# Substitutions in a minibinder against a bacterial polymer-forming cytoskeletal protein

Target sequence: MARRQVSEHPTFLQVSPRTVLSPGTAISGKLSFNLPVKIDSRFKGEVKSSELLVVGPNAEVEARISARHLQIEGSLVGTVHVSGWVEILPGGRFRGEIEAGKLRVYPGGVFEGRGDVVREEAAFPG

Starting binder sequence: GEELEFDIEMIEDGYKQIMEMHIPLAPNQKPEEFRLPLGTNPKDMDIKIKSAKTSSGKEYRATVNEKGELVVLN

This is the structural model for those sequences.
Amino acid sequence: MARRQVSEHPTFLQVSPRTVLSPGTAISGKLSFNLPVKIDSRFKGEVKSSELLVVGPNAEVEARISARHLQIEGSLVGTVHVSGWVEILPGGRFRGEIEAGKLRVYPGGVFEGRGDVVREEAAFPG
Amino acid sequence: GEELEFDIEMIEDGYKQIMEMHIPLAPNQKPEEFRLPLGTNPKDMDIKIKSAKTSSGKEYRATVNEKGELVVLN
Repeated sequence: MARRQVSEHPTFLQVSPRTVLSPGTAISGKLSFNLPVKIDSRFKGEVKSSELLVVGPNAEVEARISARHLQIEGSLVGTVHVSGWVEILPGGRFRGEIEAGKLRVYPGGVFEGRGDVVREEAAFPG
Repeated sequence: GEELEFDIEMIEDGYKQIMEMHIPLAPNQKPEEFRLPLGTNPKDMDIKIKSAKTSSGKEYRATVNEKGELVVLN
């Protein structure tokens, strides 16, 4: 019998993400991060993060994203796989597909598409 | 137009970030005029630019300046 506890990770307020890719240009490519980071530019491609990824308020991102946690303050279009939390904040806009441990859309956030929440607590506890 | 292509590794306290980026140059823009704010600089983390070149294959040296901008060197 395998039992796994869903961890509550620190909120984005406990970690200050470093802004990478500031506003002002359009970039395509593949990005891999292992620290909390914020993308705040136009970006197309792939992003992989083992930590928190923030799509900043000035961002326009079209990407495949995998991350531990994802916070959306700007525009994101694409496919998202997140093992922990996805949060769509006021002003944040998402279109596409999300698979996450938890999904929260705050008042003023916009979610359009499909979201699947995958949690270990759905496994038979008793 | 041409594009600039970068392969960048940034390391802070053993945490590695990898950025493979393609960025279009404006018509008649010289690579030496290119600037990209990265939001960090060499005094905050170890930045290694593994390659910098145009889409045609011409290689350049590149660095991140004190303002945290990725720039191409002559």

The site on this cytoskeletal protein comprised strand residues Thr25 to Phe33 and nearby loops, including Arg18, Asn34 and Leu35. The second strand of the 74-residue binder paired with the target backbone at Ser28, Lys30 and Ser32. All structures and binding effects here are model predictions, and experiments might show otherwise.

Each mutant was made from and compared with the working design, the best sequence up to that point. Substituted residues always belong to the binder, and their contact partners to the target.

## The paired strand and the surface around target Ile27

The first mutant combined M21D, I23M and L36Q. All three original residues lay against Ile27, and Leu36 also reached Thr25. Predicted affinity was far lower, and no reliable complex emerged. Placing charged and polar groups in a hydrophobic cluster was a plausible cause.

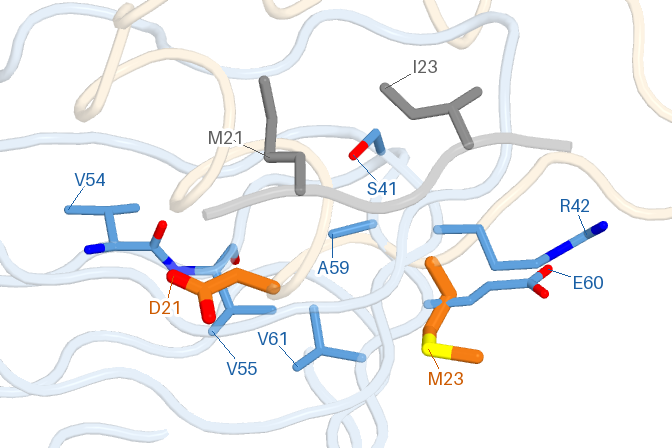
M21D and I23M overlaid on the earlier pose, with old side chains gray, new ones orange and target residues, including Arg42, Val54 and Val61, blue. The close-ups each come from a single predicted structure, whose polar contacts are dashed; the text follows the consensus of the predictions, so the two can differ.

E20M, P24A and L36A replaced a glutamate paired with the Lys30 backbone, a proline that grazed Ala26, and the leucine covering Thr25 and Ile27. This mutant greatly underperformed in silico and could not be placed with confidence. Alanine may have been too small to stand in for Leu36, although that substitution was not isolated.

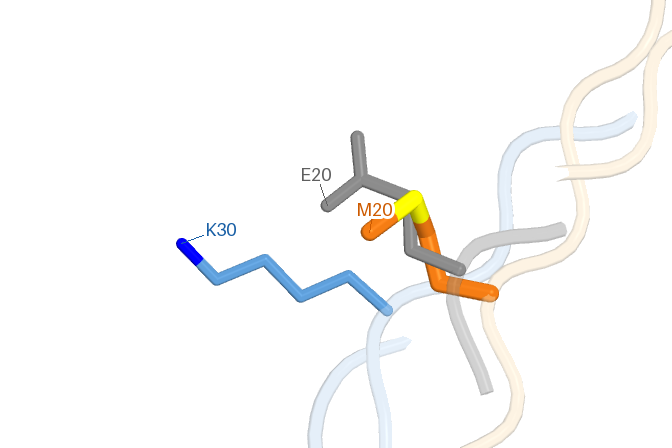
E20M overlaid on the earlier pose beside target Lys30.

I18P, I23F and D44Y came next. Ile18 had paired with the Ser32 backbone, Ile23 had rested on Ile27, and Asp44 had brushed Arg18. Predicted affinity fell steeply, with no well-defined binding mode. Proline lacks an amide hydrogen and probably interrupted the strand pairing, while phenylalanine may have crowded target Ile27.

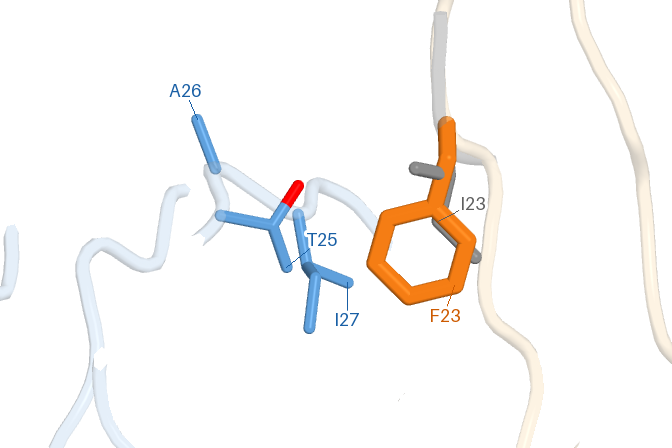
I23F overlaid on the earlier pose near target Thr25, Ala26 and Ile27.

I18K and P37A altered the partner of Ser32 and a loop proline in marginal contact with Leu21 and Ser22. Predicted affinity was essentially unchanged, so the starting design was retained. Lys18 preserved the pairing, Ala37 formed a backbone hydrogen bond with Ser22, and binder Thr40 settled against Arg18. Position 18 appeared to tolerate a quite different side chain because it bonded through its backbone.

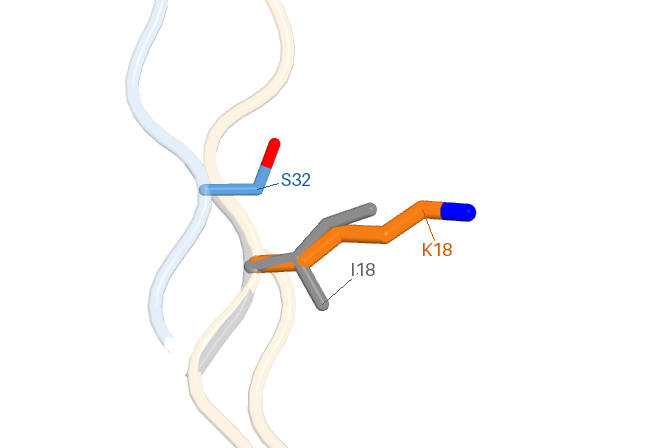
I18K beside target Ser32.

H22R and D44K changed a histidine paired with the Ser28 backbone and the aspartate at the edge of Arg18. The mutant outperformed the start in silico and became the working design. Arg22 kept the backbone bond and added another hydrogen bond to Ser28. Lys44 made no lasting contact, and binder Met19 and Met45 lost their packing against Leu21 and Arg18, respectively. The reach and hydrogen-bond donors of arginine offered the likeliest explanation, though D44K could have contributed.

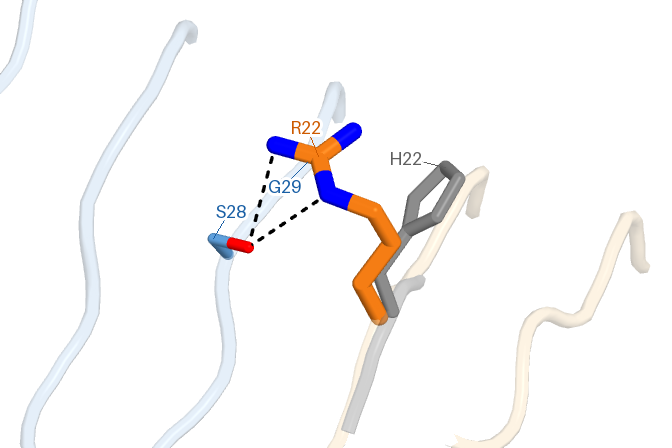
H22R beside target Ser28 and Gly29.

## The strand and the loops bearing target Arg18 and Leu35

Y15I, L38W and M45W replaced a tyrosine lying on Leu35, a leucine with a backbone hydrogen bond to Arg18, and a methionine just touching Arg18. Predicted affinity was lower. Ile15 contacted Asn34 and Leu35, Trp38 bonded to the Leu21 backbone instead of Arg18, and Trp45 met Val20. The added contacts may not have compensated for losing the loop's link to Arg18.

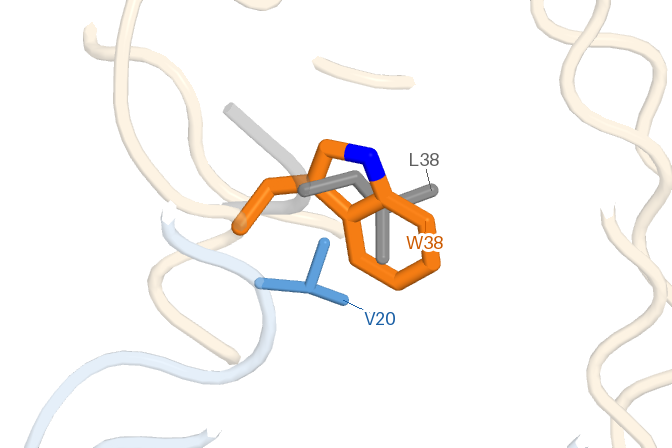
L38W near target Val20.

Q17E, I18M and M19I altered consecutive strand positions, where Gln17 had packed against Phe33 and Leu35, Ile18 had paired with Ser32, and Met19 had covered Leu31. The mutant underperformed by a wide margin in silico and gave no dependable complex. A charge beside hydrophobic residues, or a branched side chain in place of flexible methionine, could have been responsible.

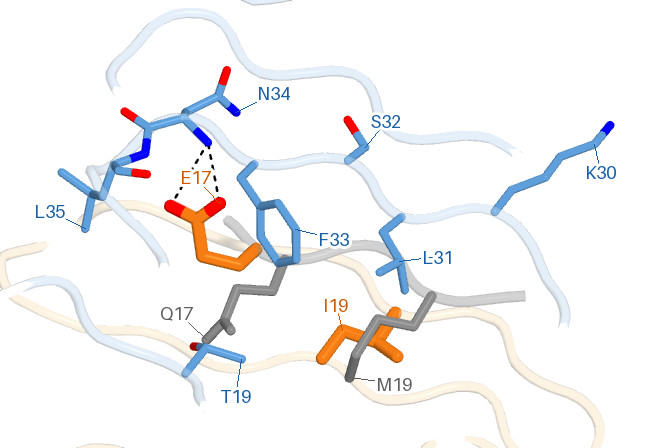
Q17E and M19I with target Leu31, Phe33 and Leu35.

I18V, L38V and G39D changed the Ser32 partner and two loop residues that made backbone hydrogen bonds to Arg18. The result was lower predicted affinity. Val18 stayed paired and Asp39 formed a salt bridge with Arg18, but both loop hydrogen bonds disappeared, as did the contact of binder Tyr15 with Leu35. The charge pair was apparently a poor exchange for the original loop arrangement.

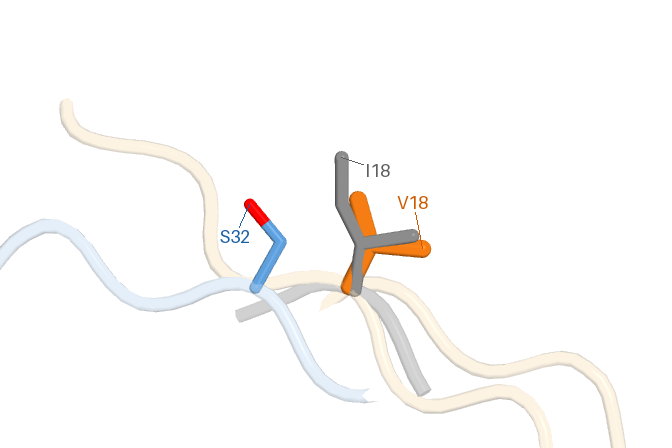
I18V beside target Ser32.

K16S, E20A and I23T shortened three side chains. Lys16 and Glu20 had bonded through their backbones to Asn34 and Lys30, respectively, and Ile23 had contacted Ile27. Predicted affinity was much lower, and the binder's placement became uncertain. Threonine keeps the branching of isoleucine but is smaller and more polar, which may have suited target Ile27 poorly.

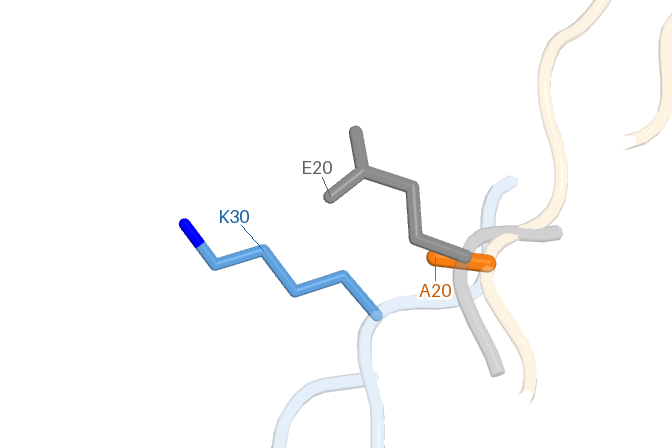
E20A overlaid on the earlier pose next to target Lys30.

M10K, Q17L and L36Y replaced a methionine that skimmed Arg18, the glutamine on Phe33 and Leu35, and the leucine on Thr25 and Ile27. In silico, this combination fell far below the working design. With no credible complex to inspect, the cause remained open: lysine might have repelled Arg18, or either packing site might have fitted its new occupant badly.

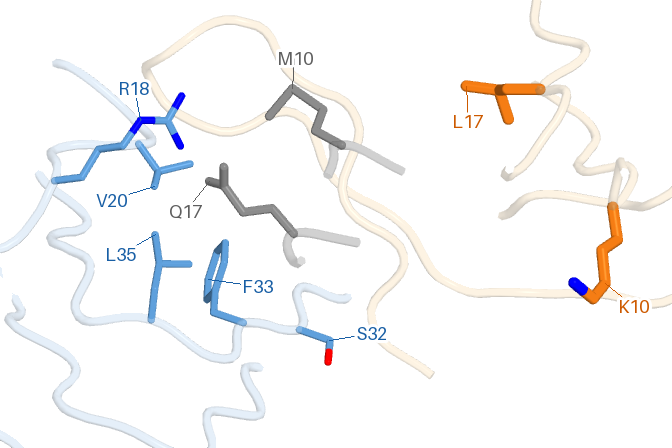
Q17L and M10K overlaid on the earlier pose near target Arg18, Phe33 and Leu35.

Y15L and Q17Y changed two residues that lay against Leu35, with Gln17 also meeting Phe33. Predicted affinity dropped sharply. Leu15 had no persistent partner, while Tyr17 packed against Arg18 and Leu35 and hydrogen-bonded to Arg18, but left Phe33. The aromatic ring may have been too large for the space glutamine had occupied.

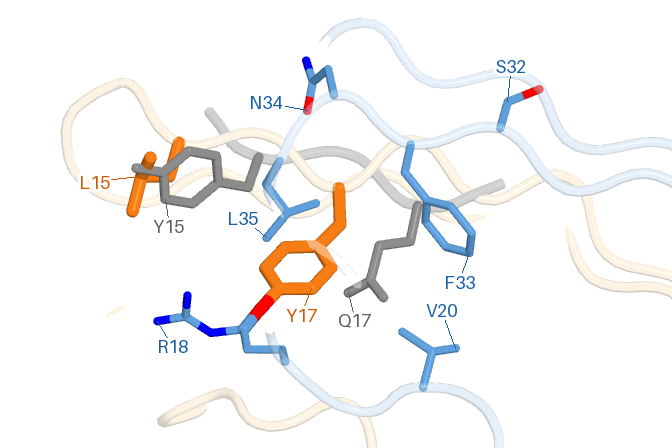
Q17Y and Y15L among target Arg18, Phe33, Asn34 and Leu35.

E12Y and Y15K replaced a glutamate that had no stable contact in the working design and the tyrosine on Leu35. The mutant performed about equally in silico and was not carried forward. Tyr12 now covered Leu35 and Lys15 lay against Asn34, so one tyrosine may simply have taken over from the other.

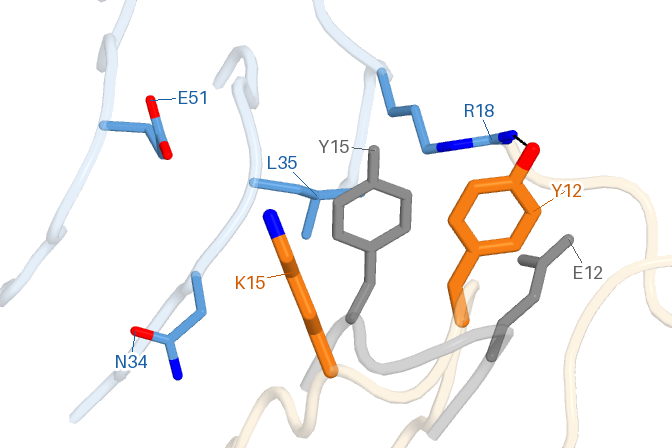
Y15K and E12Y with target Arg18, Asn34, Leu35 and Glu51.

## Backbone partners of target Ser28 to Ser32 and their surroundings

I18P, R22H and L36M altered the Ser32 partner, the arginine bonded to Ser28, and the leucine on Thr25 and Ile27. Predicted affinity was far lower, and no convincing bound structure was found. Proline again probably disturbed the pairing, although the return to histidine and the change at Leu36 could have added to the loss.

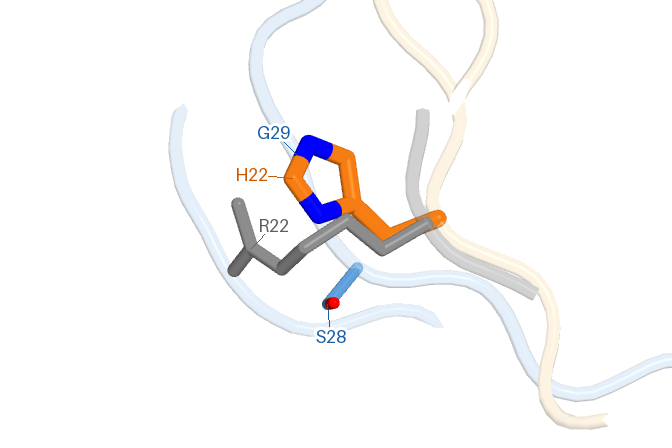
R22H overlaid on the earlier pose beside target Ser28 and Gly29.

Q17N and E20Q shortened the glutamine on Phe33 and Leu35 and neutralized the glutamate paired with Lys30. This mutant underperformed in silico. Asn17 kept both packing partners and hydrogen-bonded to the Asn34 backbone, and Gln20 remained paired. The contacts did not explain the decline, though weaker attraction to the positive Lys30 was a possibility.

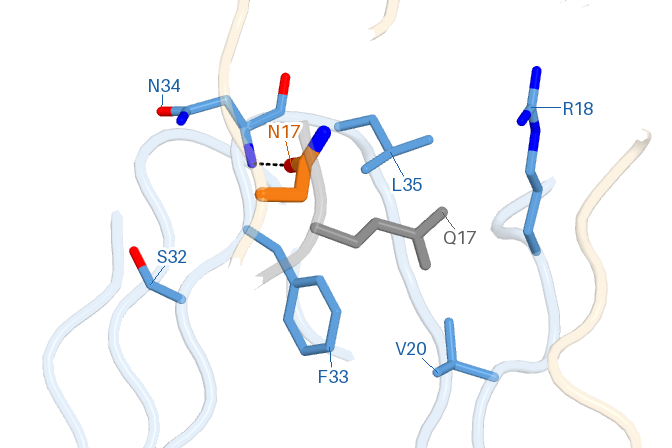
Q17N near target Phe33, Asn34 and Leu35.

M10L, Y15K and F34L replaced the methionine bordering Arg18, the tyrosine on Leu35, and a loop phenylalanine without a regular target partner. Predicted affinity was higher, and the mutant became the working design. Lys15 packed against Asn34 and Leu35 and formed a salt bridge with Glu51, whereas neither new leucine engaged the target steadily. Lysine's long aliphatic stem and charged tip seemed to suit this mixed surface, but Y15K had brought no gain alongside E12Y and could not take sole credit.

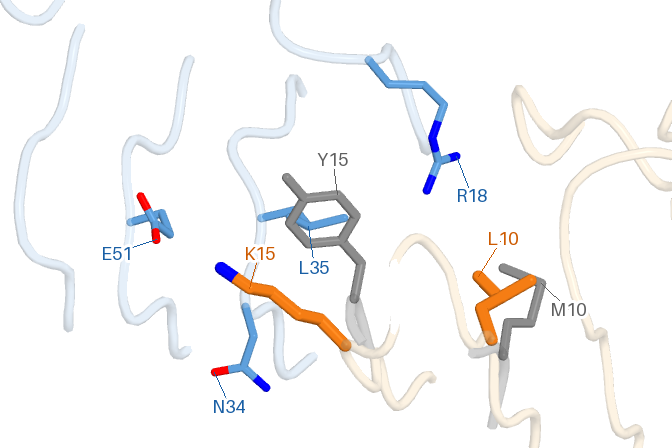
Y15K and M10L with target Arg18, Asn34, Leu35 and Glu51.

I18V, T40I and M45Y changed the Ser32 partner and two loop residues in faint contact with Arg18. The mutant outperformed the working design in silico and replaced it. Val18 kept the pairing, Ile40 still only grazed Arg18, and Tyr45 made no sustained contact. Elsewhere, binder Met21 gained packing against Leu31 while Leu36 lost its contact with Ile27. The substituted residues' own contacts did not account for the gain, which may have reflected indirect repacking.

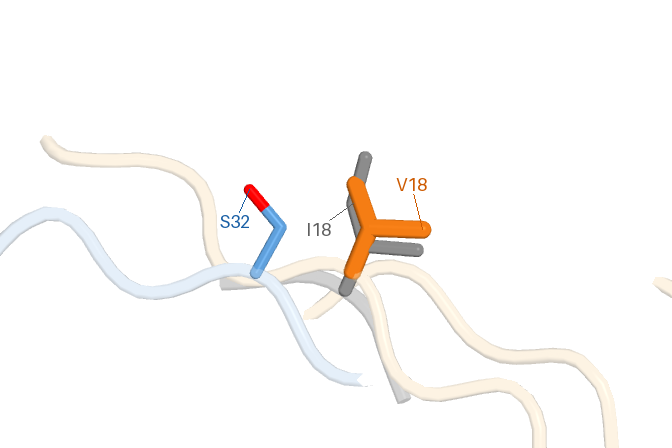
I18V next to target Ser32.

## The complete interface

This last mutant was the best overall, with far higher predicted affinity than the start and a confidently modelled interface. It carried M10L, Y15K, I18V, H22R, F34L, T40I, D44K and M45Y.

Final binder sequence: GEELEFDIELIEDGKKQVMEMRIPLAPNQKPEELRLPLGINPKKYDIKIKSAKTSSGKEYRATVNEKGELVVLN

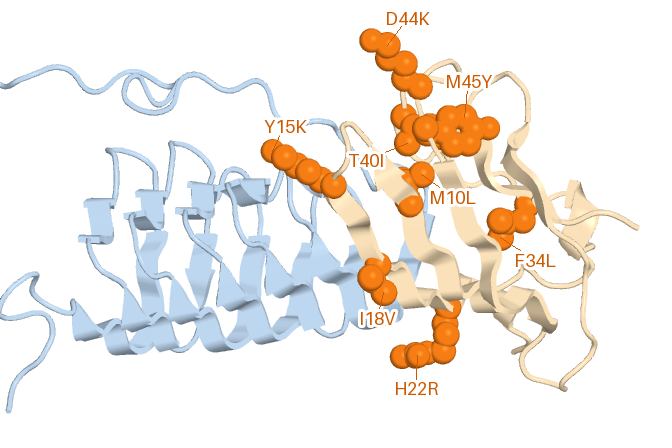
The final complex, with the target pale blue, the binder pale orange and side chains that differ from the start as orange spheres.

The predictions favored a binder strand whose positions 18, 20 and 22 paired with target Ser32, Lys30 and Ser28. Position 18 accepted isoleucine, lysine or valine, position 20 remained glutamate, and arginine at 22 supplied an extra hydrogen bond. The alternating hydrophobic side chains of Met19, Met21 and Ile23 together covered target Val20, Ile27, Leu31 and Phe33.

Beside the target loops, the favored designs had glutamine at 17 against Phe33 and Leu35, and lysine at 15 against Asn34, although its bridge to Glu51 was not seen in the final complex. Target Arg18 was held by a salt bridge from Glu12 and by backbone hydrogen bonds from Leu38 and Gly39.

The predictions disfavored proline at 18, polar residues facing target Ile27, and loop changes that gave up the backbone bonds to Arg18. Every mutant that replaced binder Gln17, Glu20, Ile23 or Leu36 also had lower predicted affinity, which argued for keeping those residues, although none was substituted alone.